A helical minibinder against a bacterial iron-only hydrogenase system regulator

The site on this bacterial iron-only hydrogenase system regulator is mostly a face of beta strands, lined with valine, isoleucine, leucine, methionine and phenylalanine. A serine sits among them, and lysines and a glutamine lie toward the edges. The chemical problem is to cover this greasy surface closely without burying polar groups that have no partner.

Target sequence: MEKRIGVVAILIQGRESVDQVNHILSSHNHIIQGRLGMPFRDKGVQVISLVVEGTTDQIGALTGPLGRLAGVQVKSVLTGYREDANENTEPS

Starting binder sequence: MSEEERRERLKELVEEMKEEFKRLIKEGKFDEFEPVAEKFLEKLEKGGYDPEEFMEVWEEKLAELLEEILEEAEEQ

Co-folded model of the target and the binder:
């Protein structure tokens, strides 16, 4: 399986889903390398930025449930980084 | 100010934020991310920028930042 490094950005409108967002993030803490909260005080909106490292399946297991919560939008982008057991094999 | 000009200003501001984060990472100053983020969020709120528009630009810039850092680490 191939590990990737990427970004997950989470926009949370209001406070209704905040507890559920935090629960999901805690459940996937093993792939979260960094986390930063960015509150927009005047709009009642928070953006959470995550640095994640894991397989695409692991990252999807995080982003999918988040994106289904009321008032929550999720976007993710993977970098070009890959860590793969096959890369340790020198097939050239 | 036109919507195109507002969007360009937003992108410039987020680019500055990205460059500051890159500097903090290279210097190992991880405790300073929050103060820097607060500074830029105040500028965004003062400018009346939409959080959804910020999020769209920010996601791309964060990914660029991570890729640049990872590429530099591999070259060393």
């Amino acid at each position: 399986m191939e590990k990737r490094i990427g970004v997950v950005a989470i926009l949370i409108q209001g406070r209704e889903s905040v507890d559920q967002v935090n629960h999901i993030l805690s459940s996937h803490n093993h792939i979260i390398q960094g986390r930063l909260g960015m509150p927009f005080r005047d709009k009642g909106v928070q953006v959470i930025s995550l640095v994640v490292e894991g397989t695409t399946d692991q990252i999807g297991a995080l982003t999918g449930p988040l994106g289904r919560l009321a008032g929550v939008q999720v976007k993710s982008v993977l970098t070009g980084y890959r860590e793969d057991a096959n890369e340790n094999t020198e097939p050239s | 100010m036109s919507e195109e000009e507002r969007r360009e200003r937003l992108k410039e501001l987020v680019e500055e934020m990205k460059e500051e984060f890159k500097r903090l990472i290279k210097e190992g100053k991880f405790d300073e991310f929050e103060p820097v983020a607060e500074k830029f969020l105040e500028k965004l709120e003062k400018g009346g920028y939409d959080p959804e528009e910020f999020m769209e630009v920010w996601e791309e810039k964060l990914a660029e930042l991570l890729e640049e850092i990872l590429e530099e680490a591999e070259e060393q």

The binder has 76 residues in three helices. Its third helix lies along the target's strands, and its second meets the stretch from the target's Leu36 to Phe40. Every change below is made in the binder, on the best design so far. All structures and binding outcomes here are computed, and none is measured.

1. The first variant has tyrosine in place of Phe21, a first-helix residue that rests on the target's Leu36. It is predicted to bind worse, and the starting design stays. No reliable bound structure emerges, so the new contacts are unknown. The added hydroxyl may be hard to accommodate in a nonpolar spot.

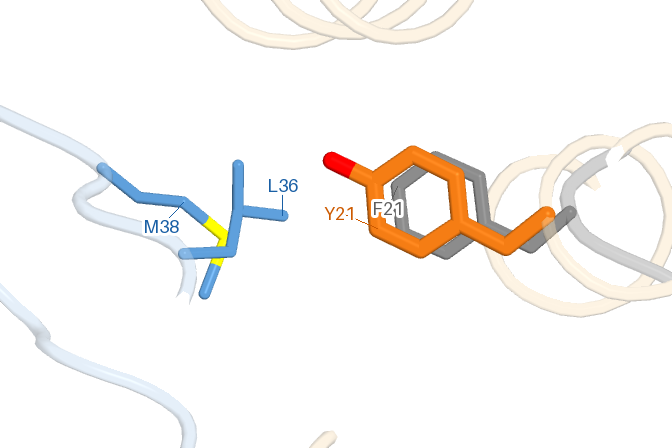
Tyrosine in place of Phe21, overlaid on the earlier pose near Leu36 and Met38, with the old side chain gray, the new one orange and target residues blue. Throughout, dashed lines are the polar contacts of just the one model drawn; the text follows the consensus of the predictions, so the two can differ.

2. Lysine goes in place of Glu60, which sits on the third helix without a consistent target contact. Predicted binding is essentially unchanged, and the change is not kept. The lysine finds no steady partner either, which probably explains why reversing the charge matters so little, despite small packing shifts elsewhere.

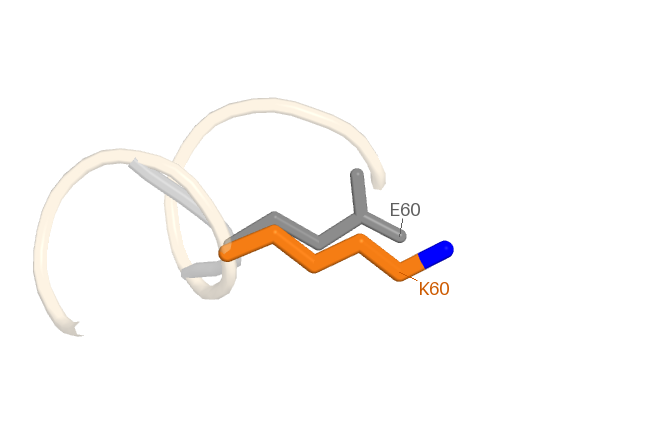
Lysine in place of Glu60, with no target residue near enough to draw.

3. This variant puts tyrosine in place of Glu45 on the second helix. The glutamate lies against the target's Phe40 and hydrogen-bonds to the backbone of Arg41, but is also close to the like charge of Asp42. The modelled interface deteriorates, and the variant is set aside. Its placement on the target is uncertain; the large ring may fit poorly beside Phe40.

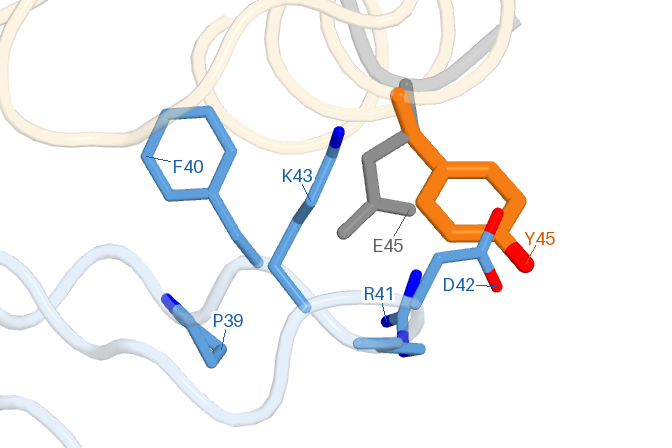
Tyrosine in place of Glu45, overlaid on the earlier pose beside the target's Pro39 to Lys43.

4. The same position takes isoleucine in place of Glu45, the acid lying between the target's Phe40, Arg41 and Asp42. Predicted binding is stronger, and this becomes the best design so far. Ile45 keeps the Phe40 contact while shedding both the hydrogen bond and the repulsion. Elsewhere, the binder's Ala37 reaches the target's Met38, and its Leu66 moves from Val7 toward Ile5 and Gly6. Tyrosine also removed the charge, so the gain probably depends on a compact nonpolar shape as well.

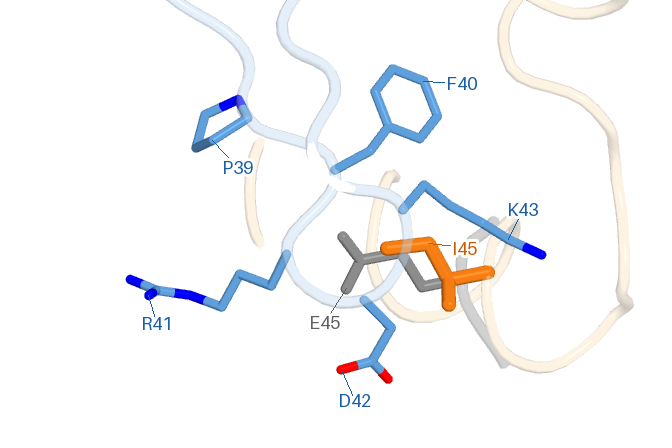
Isoleucine in place of Glu45, beside the target's Pro39 to Lys43.

5. Two third-helix changes come together: methionine in place of Phe54, which covers the target's Met38, Phe40 and Val47, and asparagine in place of Leu62, which touches Val7. The variant is predicted to bind much worse and is dropped. No dependable pose is found. Losing the ring and losing the leucine could each loosen the nonpolar packing, and this pair cannot separate them.

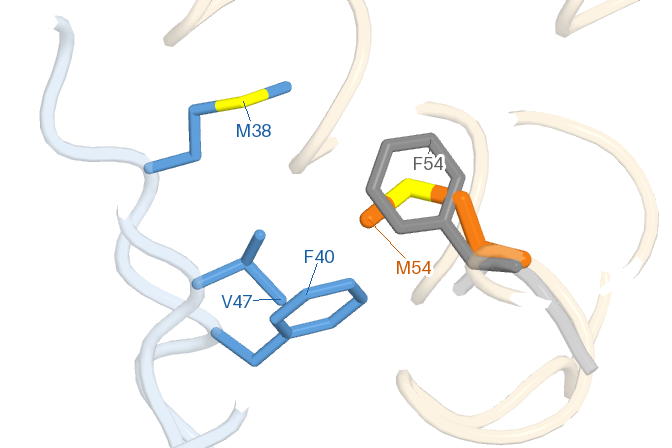
Methionine in place of Phe54, overlaid on the earlier pose with the target's Met38, Phe40 and Val47.

6. Next come tryptophan in place of Phe54 and phenylalanine in place of Leu66. The old residues meet the target's Met38, Phe40 and Val47, and its Ile5, Gly6, Val51 and Thr79, respectively. Predicted binding is far weaker, so neither change is kept. The complex is too uncertain to read contacts from. Both replacements are bulkier, and either could hold the helix off the strands.

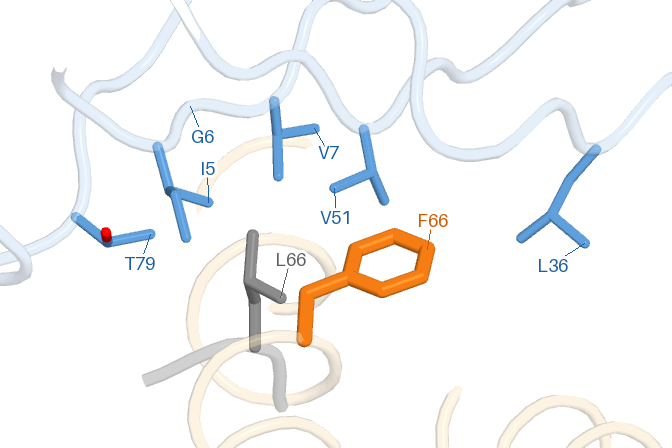
Phenylalanine in place of Leu66, among the target's Ile5, Gly6, Val7, Leu36, Val51 and Thr79.

7. Late in the third helix, alanine goes in place of Leu70, which nestles against the target's Ile5, Thr79 and Tyr81. The modelled interface deteriorates sharply, and the leucine stays. The variant settles into no convincing pose. A methyl group is presumably too short to reach this patch, which suggests that the leucine anchors this end of the helix.

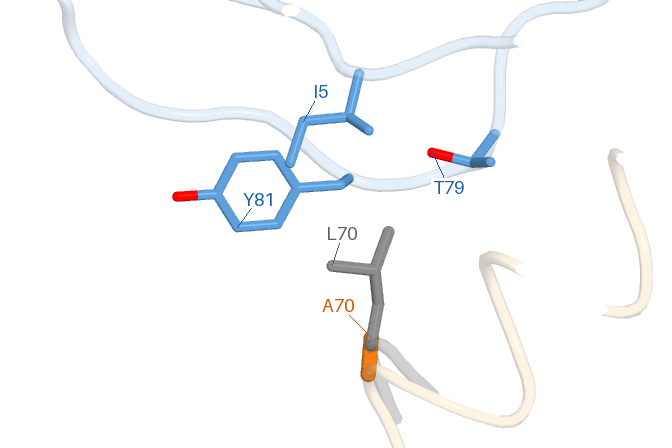
Alanine in place of Leu70, overlaid on the earlier pose near the target's Ile5, Thr79 and Tyr81.

8. This variant has valine in place of Leu41, a second-helix residue on the target's Met38, Pro39 and Phe40, and isoleucine in place of Leu66, which meets Ile5, Gly6, Val51 and Thr79. It is predicted to bind better, and both changes carry forward. Val41 keeps Met38 and Phe40, while Ile66 trades Ile5 and Gly6 for Val7. The binder's Leu44 now reaches Phe40 too. The beta-branched side chains may let the helices seat more snugly, though neither can be credited alone.

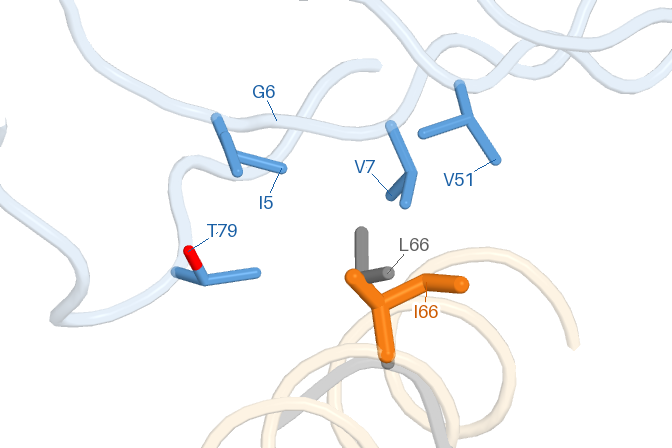
Isoleucine in place of Leu66, among the target's Ile5, Gly6, Val7, Val51 and Thr79.

9. Serine goes in place of Glu34, which leans on the target's Leu36 from the second helix, and tyrosine in place of Trp58, which hydrogen-bonds to Ser49 from the third. The pair is far inferior by the score and is discarded. Ser34 only grazes Leu36, but Tyr58 keeps the Ser49 bond and contacts Met38 and Val47. These contacts hardly explain so large a loss; the shorter reach at 34 or the smaller ring at 58 may contribute.

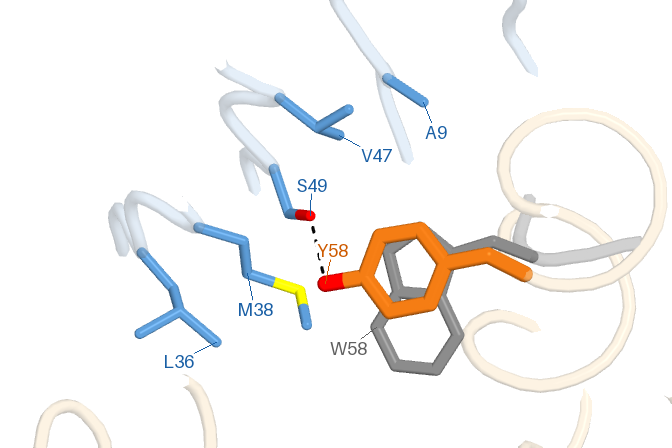
Tyrosine in place of Trp58, with the target's Ala9, Leu36, Met38, Val47 and Ser49.

10. The changes here are glutamine in place of Tyr49, a binder loop residue with no regular target contact, and tyrosine in place of Glu67, which touches the target's Thr79 and hydrogen-bonds to the Gly80 backbone. Predicted binding is much weaker, and both are left behind. Gln49 brushes the target's Lys43, and Tyr67 lies on Thr79 and Gly80 without the hydrogen bond. That lost bond may matter, or the original loop tyrosine may support the binder's own fold.

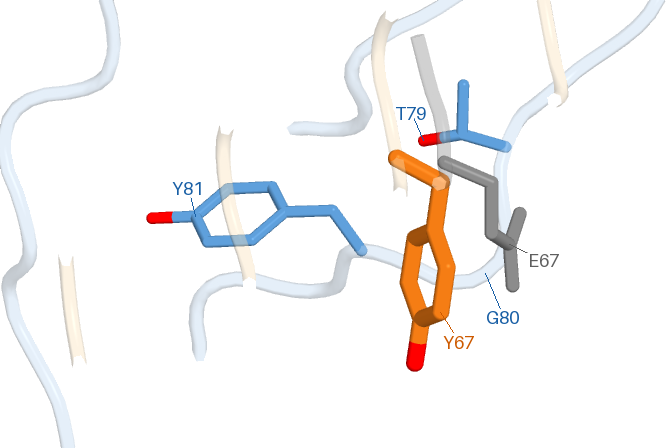
Tyrosine in place of Glu67, next to the target's Thr79, Gly80 and Tyr81.

11. A single change puts glutamine in place of Glu34, which rests against the target's Leu36. The variant is predicted to bind worse and is not adopted. Gln34 gives up Leu36 and hydrogen-bonds to the backbone of the target's Gly37. The new bond may not repay the lost packing.

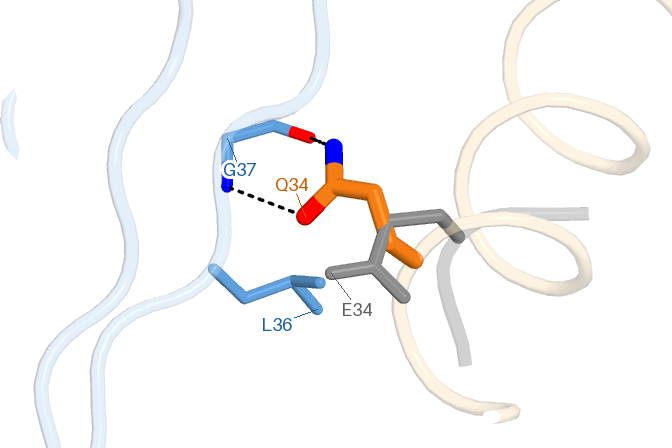
Glutamine in place of Glu34, near the target's Leu36 and Gly37.

12. This variant carries aspartate in place of Glu38, a second-helix residue salt-bridged to the target's Arg41, and isoleucine in place of Phe54, the ring on Met38, Phe40 and Val47. The modelled interface deteriorates greatly, and the pair is dropped. No trustworthy pose remains. The shorter acid might miss the arginine, and isoleucine might leave part of the ring's space empty.

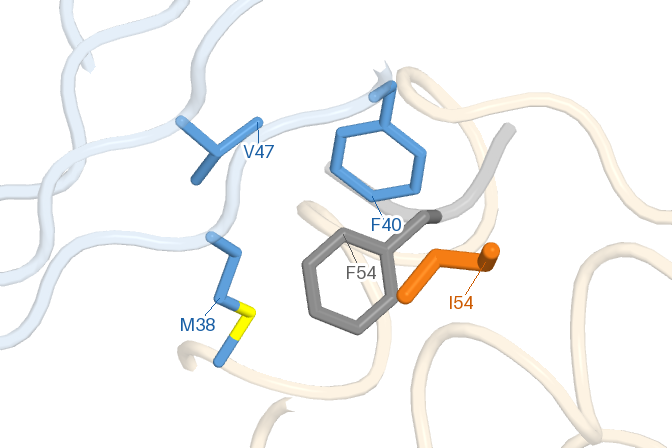
Isoleucine in place of Phe54, facing the target's Met38, Phe40 and Val47.

13. In the loop before the third helix, phenylalanine goes in place of Asp50, which forms a salt bridge with the target's Lys43. Predicted binding is weaker, so the aspartate stays. Phe50 makes no lasting target contact, and the binder's Phe54 loses touch with Val47. The change appears to give up a charge pair for a ring with nothing to cover.

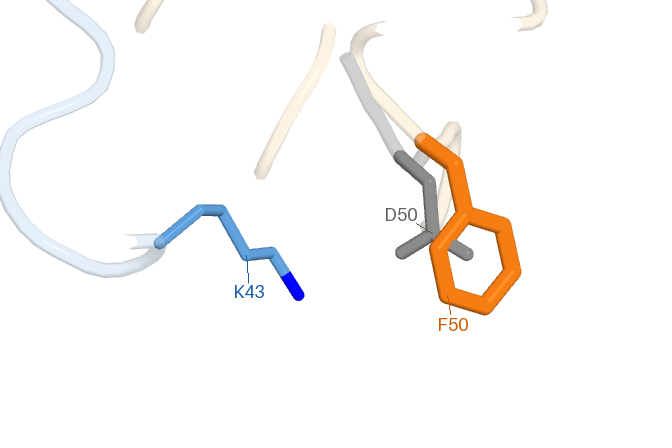
Phenylalanine in place of Asp50, near the target's Lys43.

14. Aspartate in place of Phe54 is paired with histidine in place of Ala63. The phenylalanine contacts the target's Met38, Phe40 and Val47, and the alanine sits against Val77. The variant is predicted to bind far worse and goes no further. Its bound arrangement is unresolved. Burying a carboxylate in a nonpolar patch is usually costly, and histidine may also crowd Val77.

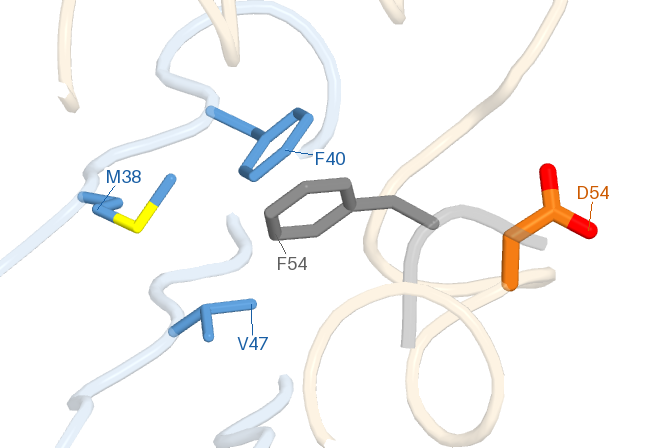
Aspartate in place of Phe54, overlaid on the earlier pose with the target's Met38, Phe40 and Val47.

15. Midway along the third helix, alanine goes in place of Glu59, which lies on the target's Lys75 and Val77, and histidine in place of Leu62, which touches Val7 and Ser49. Predicted binding is much stronger, making this the best design so far. His62 keeps Val7 and hydrogen-bonds to Ser49. Ala59 still touches Lys75, while the binder's Glu60 now reaches Val77 and forms a salt bridge with Lys75; its Met55 loses that lysine. Histidine plausibly satisfies the serine as alanine makes room for Glu60, but their shares of the gain are unknown.

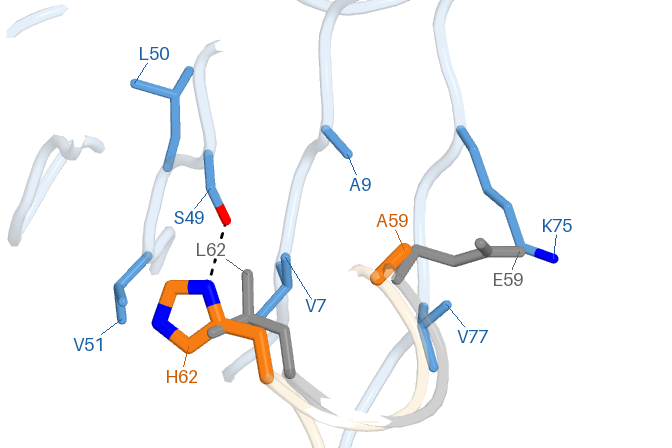
Alanine in place of Glu59 and histidine in place of Leu62, with target residues including Val7, Ser49, Lys75 and Val77.

16. This variant has glutamate in place of Met55, which spans the target's Ala9, Ile10, Leu11 and Val47, and lysine in place of Glu67, which touches Thr79 and bonds to the Gly80 backbone. It is far inferior by the score, and neither change is retained. The prediction yields no firm pose. Glutamate would bring charge onto a nonpolar patch, and lysine cannot accept a hydrogen bond as the old carboxylate could, so either may be responsible.

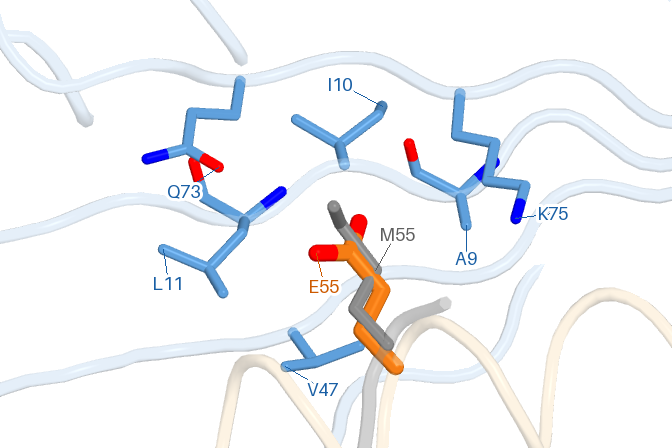
Glutamate in place of Met55, with the target's Ala9, Ile10, Leu11, Val47, Gln73 and Lys75.

17. Glutamine in place of Glu34 is tried again, now in a design where the glutamate has no stable target contact. Predicted binding stays about the same, and the glutamate remains. Gln34 again hydrogen-bonds to the target's Gly37 backbone. This time there is no Leu36 contact to lose, which may be why the same change costs less than in variant 11.

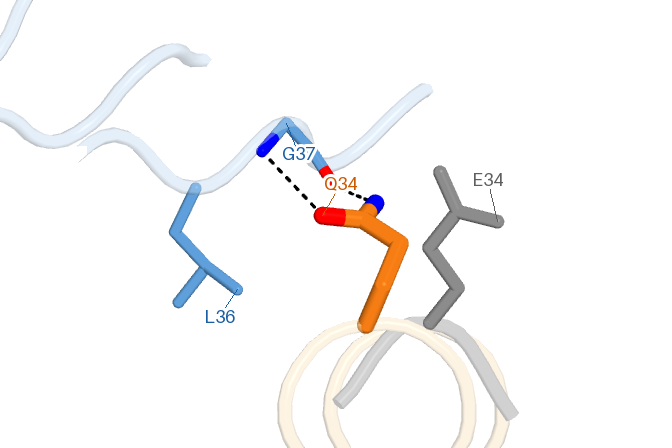
Glutamine in place of Glu34 in the updated design, near the target's Leu36 and Gly37.

18. Methionine in place of Phe54 is now the only change, at the position covering the target's Met38, Phe40 and Val47. The modelled interface deteriorates markedly, and phenylalanine stays. Met54 touches the same residues, though the binder's Glu60 slips off Val77, so the contacts alone explain little. A rigid, flat ring probably fills this space better than a flexible chain. This change could also have been enough to cause the loss in variant 5.

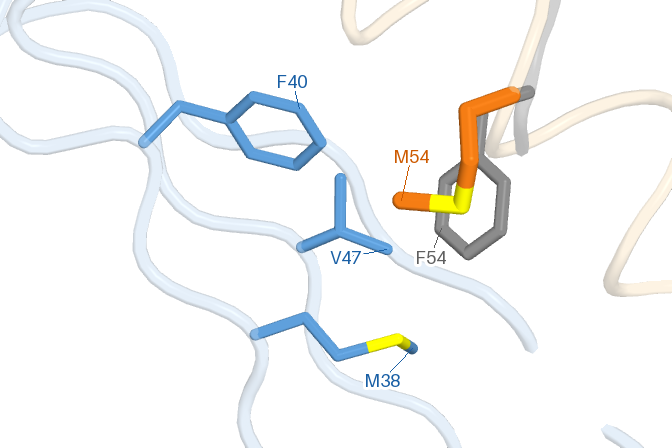
Methionine in place of Phe54, against the target's Met38, Phe40 and Val47.

19. Leucine goes in place of Val41, which touches the target's Phe40, and glycine in place of Ala59, which touches Lys75. The variant is predicted to bind much worse and is not kept. Leu41 contacts Met38 and Phe40, and the binder's Ala37 reaches Met38, but its Leu44 loses Phe40. Gly59 only skims Val7, Lys75 and Val77. Glycine may destabilize the helix, or leucine may displace its neighbor from Phe40.

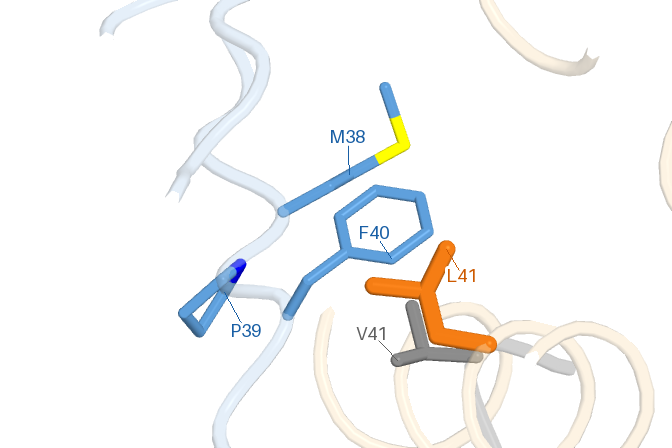
Leucine in place of Val41, beside the target's Met38, Pro39 and Phe40.

The best design overall is variant 15, which has a confidently modelled interface and is predicted to bind far better than the start. It differs from the start by Val41, Ile45, Ala59, His62 and Ile66.

Final binder sequence: MSEEERRERLKELVEEMKEEFKRLIKEGKFDEFEPVAEKFVEKLIKGGYDPEEFMEVWAEKHAELIEEILEEAEEQ

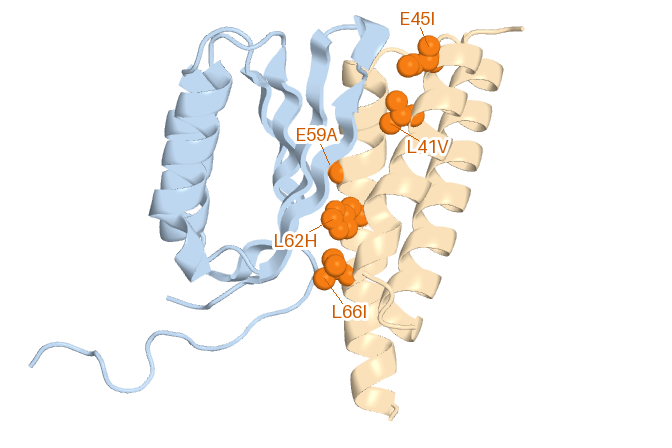
The whole final complex, with the target pale blue, the binder pale orange and the side chains that differ from the start as orange spheres.

The predictions favor closely fitted nonpolar side chains along this site. The clearest preferences are binder phenylalanine at 54, over the target's Met38, Phe40 and Val47, and leucine at 70, against Ile5 and Tyr81. The target's Phe40 suits compact aliphatic neighbors, here Val41, Leu44 and Ile45. The binder's Phe21 covers Leu36, its Met55 covers Ala9 to Leu11, and its Ile66 meets Val51 and Thr79.

Polar groups are favored where they have a partner. The binder's Trp58 and His62 both hydrogen-bond to the target's Ser49, its Glu60 pairs with Lys75 beside a small Ala59, and its Glu67 bonds to the Gly80 backbone. Evidence for these, and for positions 41, 55 and 66, comes from paired changes and modelled contacts, so it is less certain.

The predictions argue against tyrosine at binder positions 21 and 45, an acid facing the target's Asp42, phenylalanine in place of Asp50, and trimming Leu70 to alanine. They also disfavor every tested variant that replaces Phe54, even one that keeps all of that residue's contacts.